Side-chain swaps in a minibinder for intestinal fatty acid-binding protein

The target is intestinal fatty acid-binding protein, a small protein that carries fatty acids inside the cells lining the gut.

Target sequence: MAFDSTWKVDRSENYDKFMEKMGVNIVKRKLAAHDNLKLTITQEGNKFTVKESSTFRNIEVVFELGVTFNYNLADGTELRGTWSLEGNKLIGKFKRTDNGNELNTVREIIGDELVQTYVYEGVEAKRIFKKD

The site is a helical stretch of the target bearing I26, V27, K28, K30, L31 and H34, together with the loop residues N25, N36, T55 and F56. The binder is a 75-residue minibinder that faces this site with its second and third helices.

Starting design: ESEPEKEVDRIFEPFYDSKNEDFLRASRGLQRKMKELLRRPGYSEKQAEQIMKNLREVIVLFRAVHRRLKAAENQ

Predicted structure:
């Protein structure tokens, strides 16, 4: 499947400002620059298994397209939402459970890279991954 | 060198016996960035205190990760 691989974060764009808008303190934002995030994605039909590994945590996220679930970001912020697949885009629509604000994200394969875009309260950021 | 900068050095020193390269890189990187923040012109003493408070909270995570990594080295 198109997203199936191990993806290692290569670079980020505007991620510090996105995290600041999310309320992440400056120390945690500086820490995130060193997380060495990898995503191992396996798709079987509508079921995705995403293993997230970093220096600070290893978790496995299992979701089905269109099925609402809960997810905790590394800083502890809880999200509730869904992933859907539209063409070559994996679209995540989430709300923070603490205030109801929307966090929208897109994963897309562009060339040989996985590009994840985040939008929160008008601030857009990207994390770009290369195959490991 | 300011007292908060010296405190940052003391906070990170215990982590450098780790054999995990990713953890070492994260420790050195964060240590460097914290000292850069504390050196910025225009930071008040109150802002420096808040940075150190936030660092101490994050260091709980570093200690937990360091403990797990050291245990794995001894297995």
């Amino acid at each position: 499947m198109a997203f199936d691989s191990t993806w290692k974060v290569d670079r980020s764009e505007n991620y510090d400002k996105f995290m600041e808008k999310m309320g992440v303190n400056i120390v945690k934002r500086k820490l995130a620059a060193h997380d060495n995030l990898k995503l191992t994605i396996t798709q079987e039909g509508n079921k995705f298994t995403v293993k997230e590994s970093s220096t600070f945590r290893n978790i496995e996220v299992v979701f089905e397209l269109g099925v609402t679930f809960n997810y905790n970001l590394a800083d502890g912020t809880e999200l509730r939402g869904t992933w859907s697949l539209e063409g070559n885009k994996l679209i995540g629509k989430f709300k923070r459970t603490d205030n109801g604000n929307e966090l929208n994200t897109v994963r897309e394969i562009i060339g040989d890279e996985l590009v994840q875009t985040y939008v929160y309260e008008g601030v857009e950021a990207k994390r770009i991954f290369k195959k490991d | 060198e300011s007292e908060p900068e010296k405190e940052v050095d003391r906070i990170f020193e215990p982590f450098y016996d780790s054999k995990n390269e990713d953890f070492l890189r994260a420790s050195r990187g964060l240590q460097r960035k914290m000292k850069e923040l504390l050196r910025r012109p225009g930071y008040s003493e109150k802002q420096a205190e808040q940075i150190m408070k936030n660092l101490r909270e994050v260091i709980v995570l570093f200690r937990a990760v360091h403990r797990r990594l050291k245990a794995a080295e001894n297995q």

All structures and changes in binding described here are computed, with nothing measured in a laboratory. Each variant is made from the running best and compared with it, and the starting design holds that place until a variant ranks higher.

1. What does L37D do to the interaction with the target? Prediction: It loosens the interaction greatly. In the second helix of the binder, L37 rests against target I26 and K30, whereas the aspartate variant cannot be placed reliably on the target. A short, charged side chain is probably a poor substitute against isoleucine and the hydrocarbon stem of lysine.

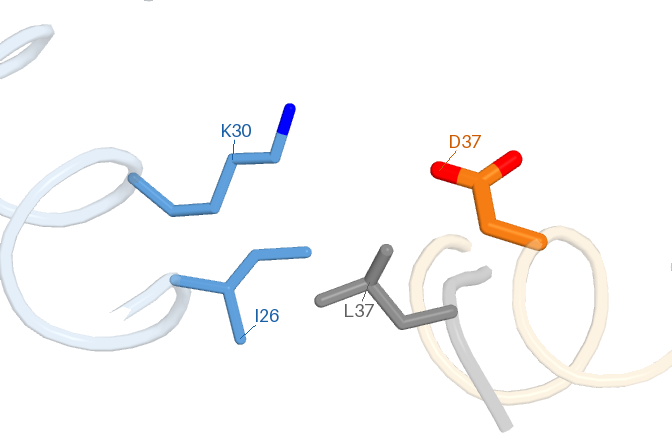
L37D laid onto the earlier design's pose, with the old side chain in gray, the new one in orange and target I26 and K30 in blue. Throughout, dashed lines are the polar contacts of just the one model drawn; the description keeps to bonds found in a majority of the models.

2. Is G29Q favourable or unfavourable for binding? Prediction: Strongly unfavourable. Binder G29, in the second helix, only grazes target H34, and with glutamine there the binding mode becomes uncertain. Glycine has no side chain, so its value may lie in leaving room for the histidine to approach the helix.

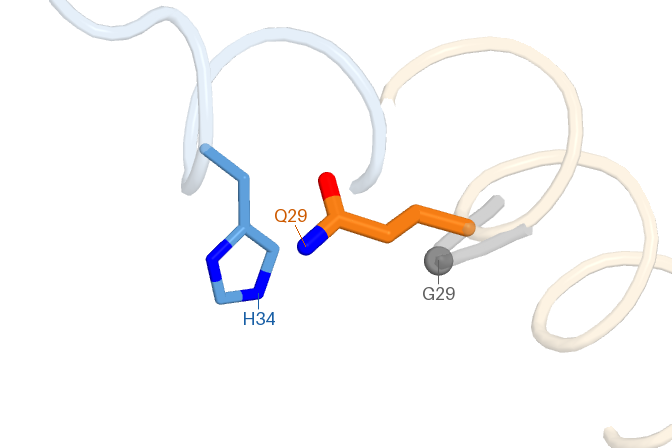
G29Q shown with target H34.

3. Were the binder to carry R25Y, how would it fare relative to the running best? Prediction: Likely far worse. Binder R25, in the second helix, makes glancing contact with target N36, and the tyrosine variant yields no trustworthy complex. A rigid ring may suit this polar edge less well than flexible arginine, though so faint a contact hardly explains so large a drop.

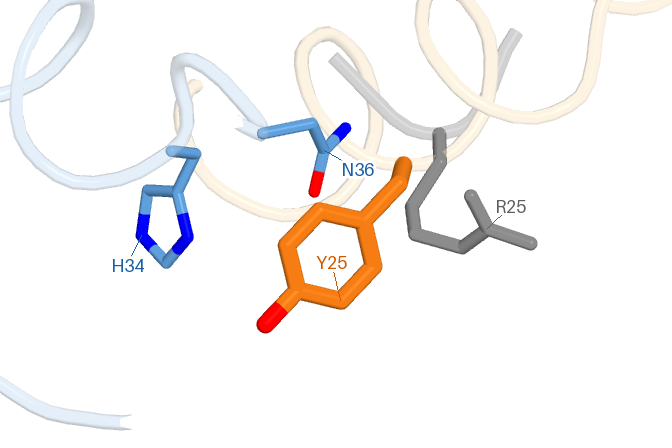
R25Y shown with target H34 and N36.

4. Does E57H strengthen, weaken or preserve binding? Prediction: It weakens binding sharply, by this estimate. Binder E57 lies in the third helix and has no lasting contact with the target, yet the histidine variant loses its well-defined placement. The contacts do not explain this result.

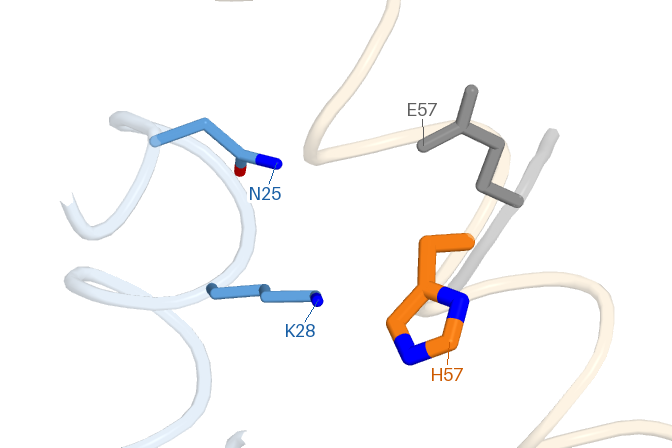
E57H laid onto the earlier design's pose, with target N25 and K28.

5. Is L37E good or bad for binding? Prediction: Very bad. The packing of binder L37 against target I26 and K30 again gives way to an uncertain complex. Glutamate reaches further than aspartate and could in principle pair with the lysine, but both acids fare badly, suggesting that nonpolar surface matters more here than an opposite charge.

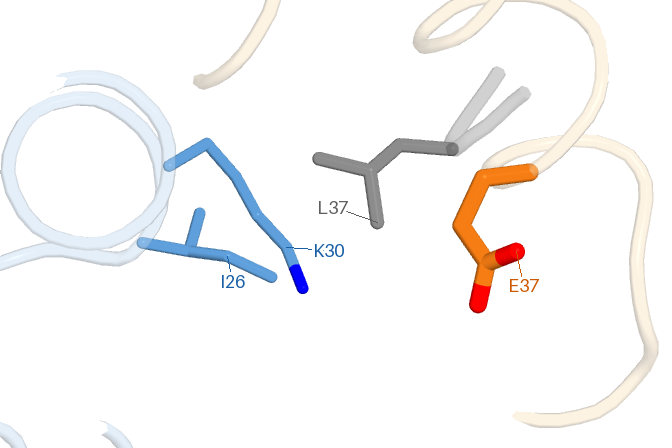
L37E overlaid on the earlier design's pose, with target I26 and K30.

6. Would L61A compromise the binder's hold on the target? Prediction: Yes, and probably severely. Binder L61 reaches from the third helix to target F56, and the alanine variant has no dependable fit. Trimming leucine to a methyl group plausibly takes away part of the nonpolar cover around that aromatic ring.

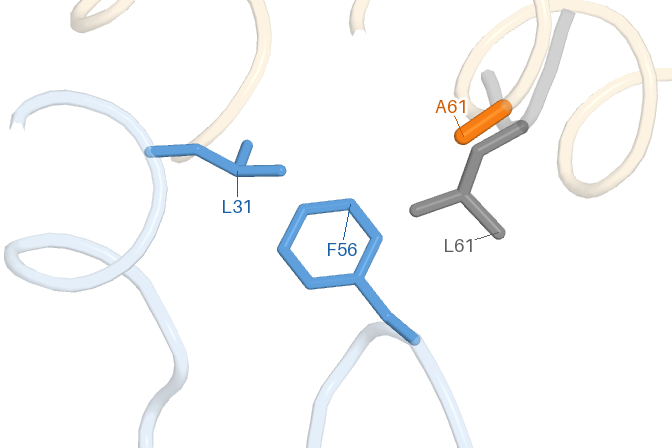
L61A laid onto the earlier design's pose, with target L31 and F56.

7. What does L55W do to the interaction? Prediction: It loosens it considerably. Binder L55, in the third helix, sits against target V27, but with tryptophan no convincing arrangement emerges. The new side chain is still hydrophobic, so the trouble may be the size and shape of its broad ring system.

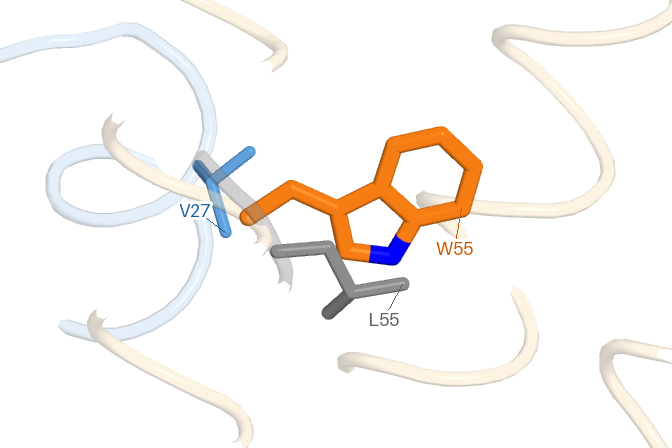
L55W overlaid on the earlier design's pose, with target V27.

8. Is L55M favourable or unfavourable for binding? Prediction: Unfavourable, by a wide margin. Methionine is usually a mild replacement for leucine, yet putting it where binder L55 meets target V27 leaves the complex poorly defined. The contact may depend on leucine's branched shape, which a slimmer, more flexible chain does not reproduce.

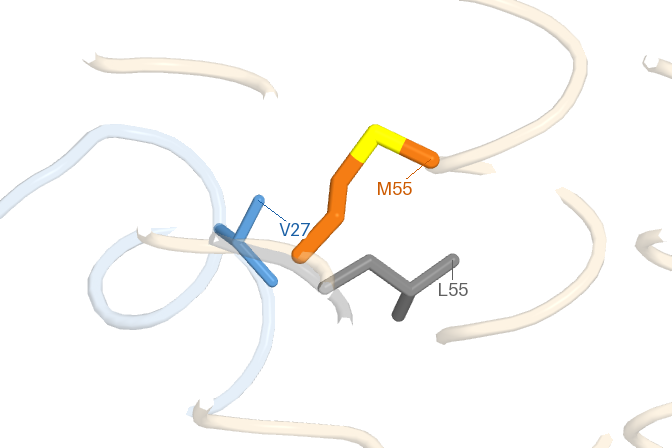
L55M laid onto the earlier design's pose, with target V27.

9. How would a binder carrying L55V fare against the running best? Prediction: Likely much worse. This variant also lacks a reliable position on the target. Valine may fall short of target V27, which leucine reaches, and it is less at home in a helix. Taken with tryptophan and methionine, it suggests that hydrophobicity alone is not enough at binder position 55.

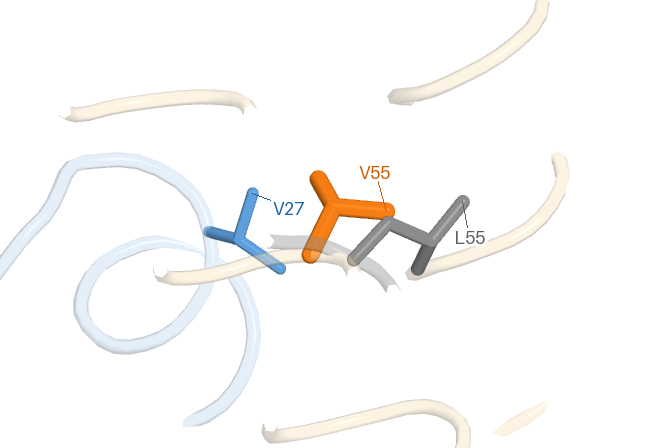
L55V overlaid on the earlier design's pose, with target V27.

10. Is N54D expected to strengthen, weaken or preserve binding? Prediction: It weakens binding greatly. Binder N54, in the third helix, lies against target N25 and V27, while the contacts of the aspartate cannot be assigned with confidence. The two side chains are nearly the same shape, so the likely cost is a negative charge beside the valine or the loss of the amide's hydrogen-bond donor.

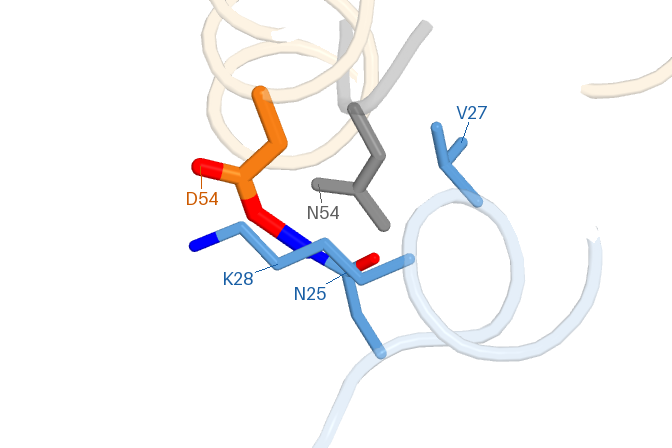
N54D shown with target N25, V27 and K28.

11. Is L30Y good or bad for binding? Prediction: Decidedly bad. Binder L30 projects from the second helix into the middle of the site, against target K30 and L31. The tyrosine variant finds no clear fit, perhaps because a long ring with a polar tip cannot settle into the space that leucine fills. The starting design is still the running best.

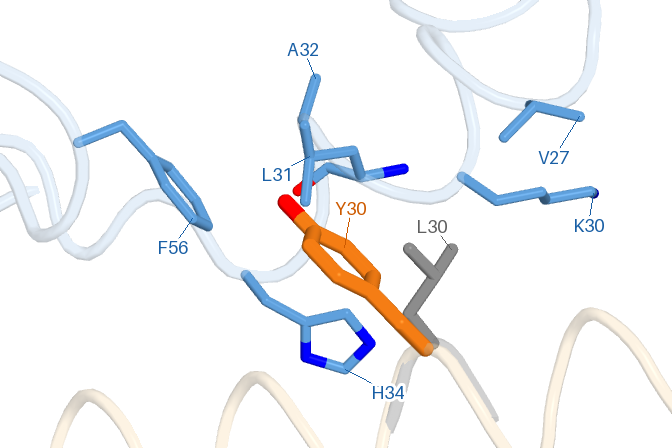
L30Y laid onto the earlier design's pose, with target V27, K30, L31, A32, H34 and F56.

12. Would A26I compromise the binder's hold on the target? Prediction: Unlikely; the hold would probably tighten a great deal. Binder A26, in the second helix, touches target F56. Isoleucine keeps that contact and extends to target H34 and T55. Nearby, binder F23 now meets target F56, and binder R25 forms a hydrogen bond to the backbone of target H34. The larger nonpolar side chain seems to fill space between the target's helix and its loop, seating its neighbours as well. A26I is carried forward in the new running best.

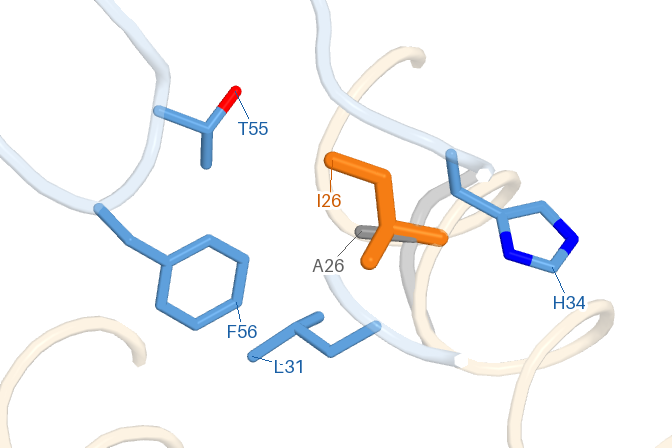
A26I shown with target L31, H34, T55 and F56.

13. What does L55E do to the interaction? Prediction: It loosens it drastically. Even with A26I present, replacing the binder leucine that meets target V27 leaves no dependable complex. Valine offers a carboxylate nothing in return for the water it would shed, and the result fits the earlier signs that this spot needs both the shape and the nonpolar character of leucine.

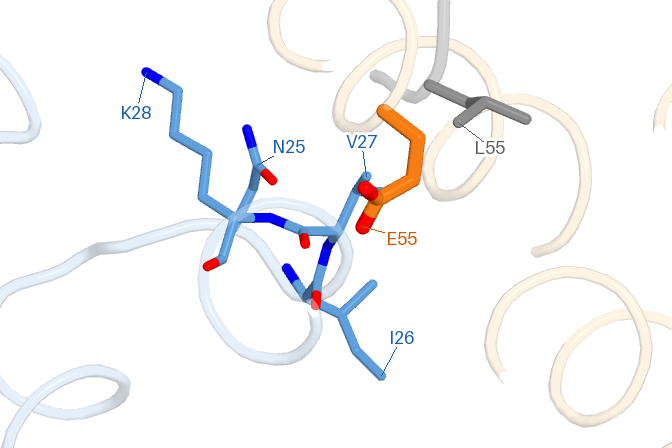
L55E overlaid on the earlier design's pose, with target N25, I26, V27 and K28.

14. Is L30N favourable or unfavourable for binding? Prediction: Highly unfavourable. Binder L30 nestles against target K30 and L31, and with asparagine the binder's placement is in doubt. Asparagine branches much as leucine does but is smaller and polar, so it probably makes a poor partner for these hydrocarbon surfaces.

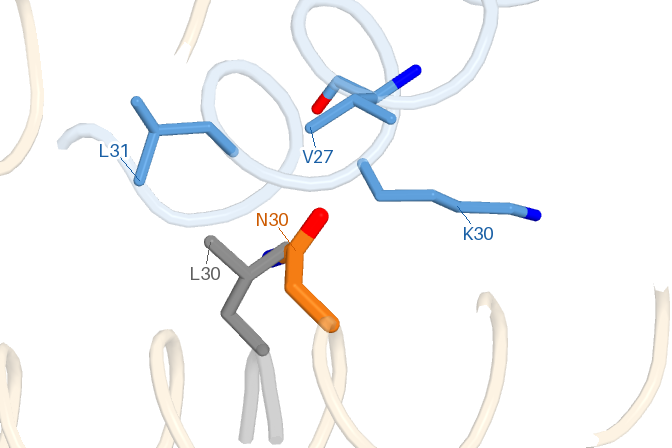
L30N shown with target V27, K30 and L31.

15. Were the binder to carry F62H, how would it compare with the running best? Prediction: Likely far worse. Binder F62, in the third helix, spans target L31 and F56, linking the helical and loop parts of the site. Histidine keeps a ring but gives no credible binding mode, which suggests that a smaller, more polar ring cannot serve this greasy patch.

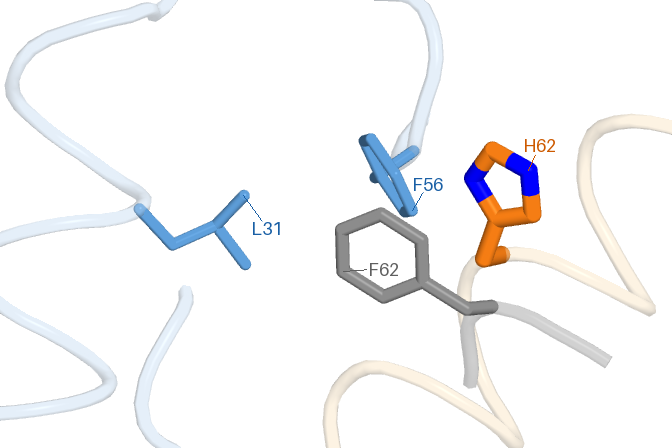
F62H laid onto the earlier design's pose, with target L31 and F56.

16. Does K33D strengthen, weaken or preserve binding? Prediction: It strengthens binding, by this estimate. Binder K33, in the second helix, lies against target K30, bringing like charges together. Aspartate stays in contact with that lysine and adds a hydrogen bond to target H34. The backbone of binder G29 also gains a hydrogen bond to the histidine, while binder L37 loses touch with target K30. The benefit may come from the new bonding, from relief of charge repulsion, or from both. K33D is kept, making A26I+K33D the running best.

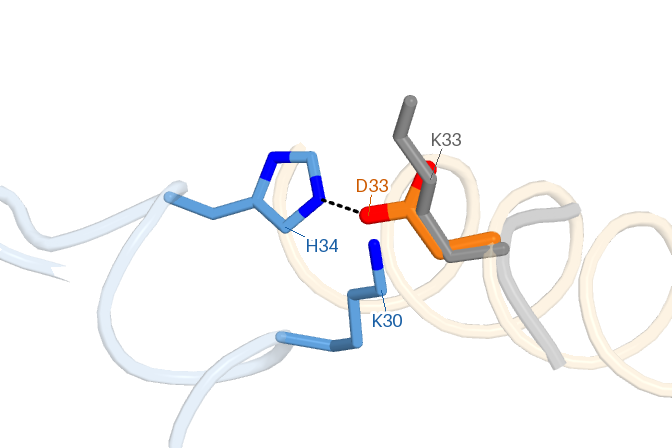
K33D shown with target K30 and H34.

17. Is L30E good or bad for binding? Prediction: Very bad. Where binder L30 fits against target K30 and L31, glutamate leaves the complex unresolved. Any attraction to the lysine is presumably outweighed by the cost of burying a charge. Along with tyrosine and asparagine, this points to a need for a medium-sized nonpolar side chain, and the leucine stays.

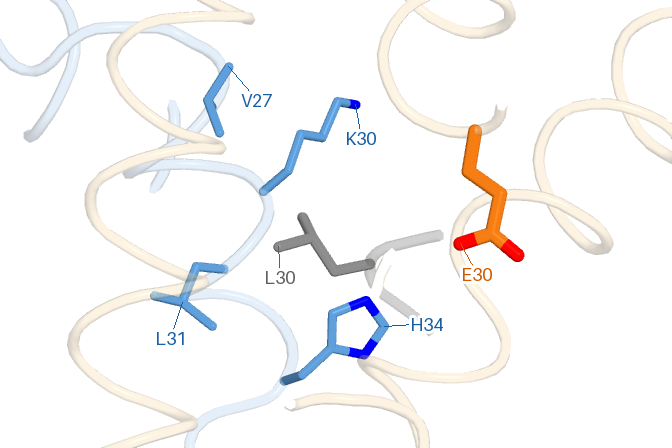
L30E overlaid on the earlier design's pose, with target V27, K30, L31 and H34.

18. Would D33N compromise the binder's hold on the target? Prediction: Unlikely; the hold probably stays about the same. Like aspartate, asparagine at binder position 33 leans on target K30 and hydrogen-bonds to target H34, and binder M34 picks up a contact with that lysine. A negative charge therefore looks dispensable, provided the side chain is short, polar and no longer positive. With no clear gain, the running best keeps D33.

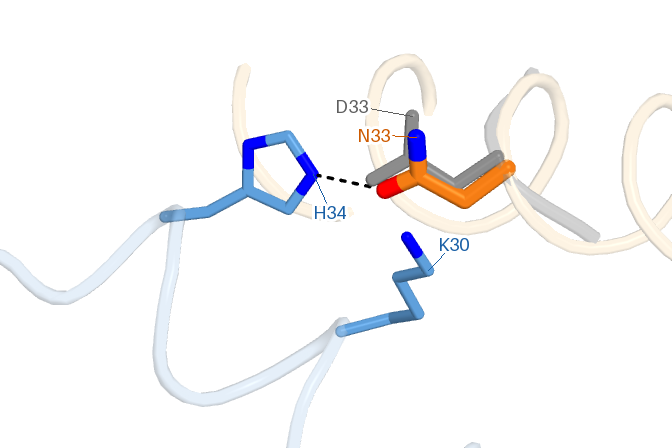
D33N shown with target K30 and H34.

The best design of the series is A26I+K33D. It has a confidently modelled interface and is predicted to bind far better than the starting design.

Final sequence: ESEPEKEVDRIFEPFYDSKNEDFLRISRGLQRDMKELLRRPGYSEKQAEQIMKNLREVIVLFRAVHRRLKAAENQ

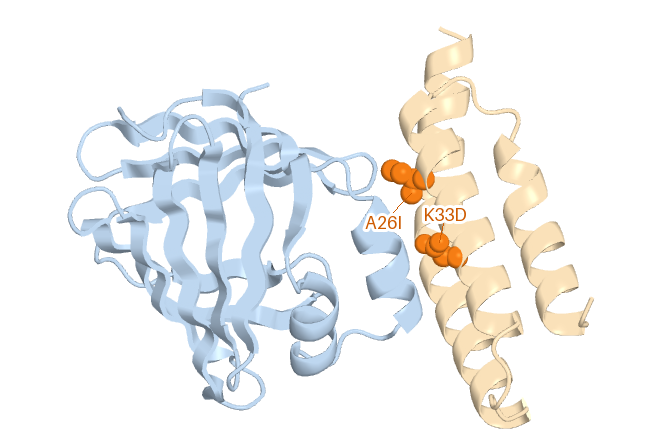
The whole final complex, with the target in pale blue, the binder in pale orange and the side chains that differ from the start as orange spheres.

What does this target want from a binder? The predictions favour a closely fitted nonpolar core. Binder L37 covers target I26, binder L55 meets target V27, and binder L30 lies against target K30 and L31, with leucine preferred over every alternative tried at those positions. Binder F62 joins target L31 to F56, and isoleucine at binder position 26 does much better than alanine, reaching target H34, T55 and F56. Binder F23, M34, V58 and V65 add to the modelled packing, although they are not varied here.

Around that core, the predictions favour polar partners for target H34: aspartate or asparagine at binder position 33, glycine at 29 with its backbone within reach, and arginine at 25 bonding to the histidine's backbone. They also favour keeping binder N54 neutral beside target N25 and V27. In the final model, binder D22 hydrogen-bonds to target N36 and binder R68 to the backbone of target T55, while binder R40 sits near the like charge of target K30, but no variant tests these.

The predictions argue against acids at binder positions 30, 37, 54 and 55, polar replacements at 30 and 62, large rings at 25, 30 and 55, glutamine at 29 and lysine at 33. Even mild hydrophobic swaps at 55 fare badly in the starting design. Binder E57 and L61 are also best left alone: neither is among the steady contacts of the final model, yet E57H and L61A each bring a large predicted loss when made in the starting design.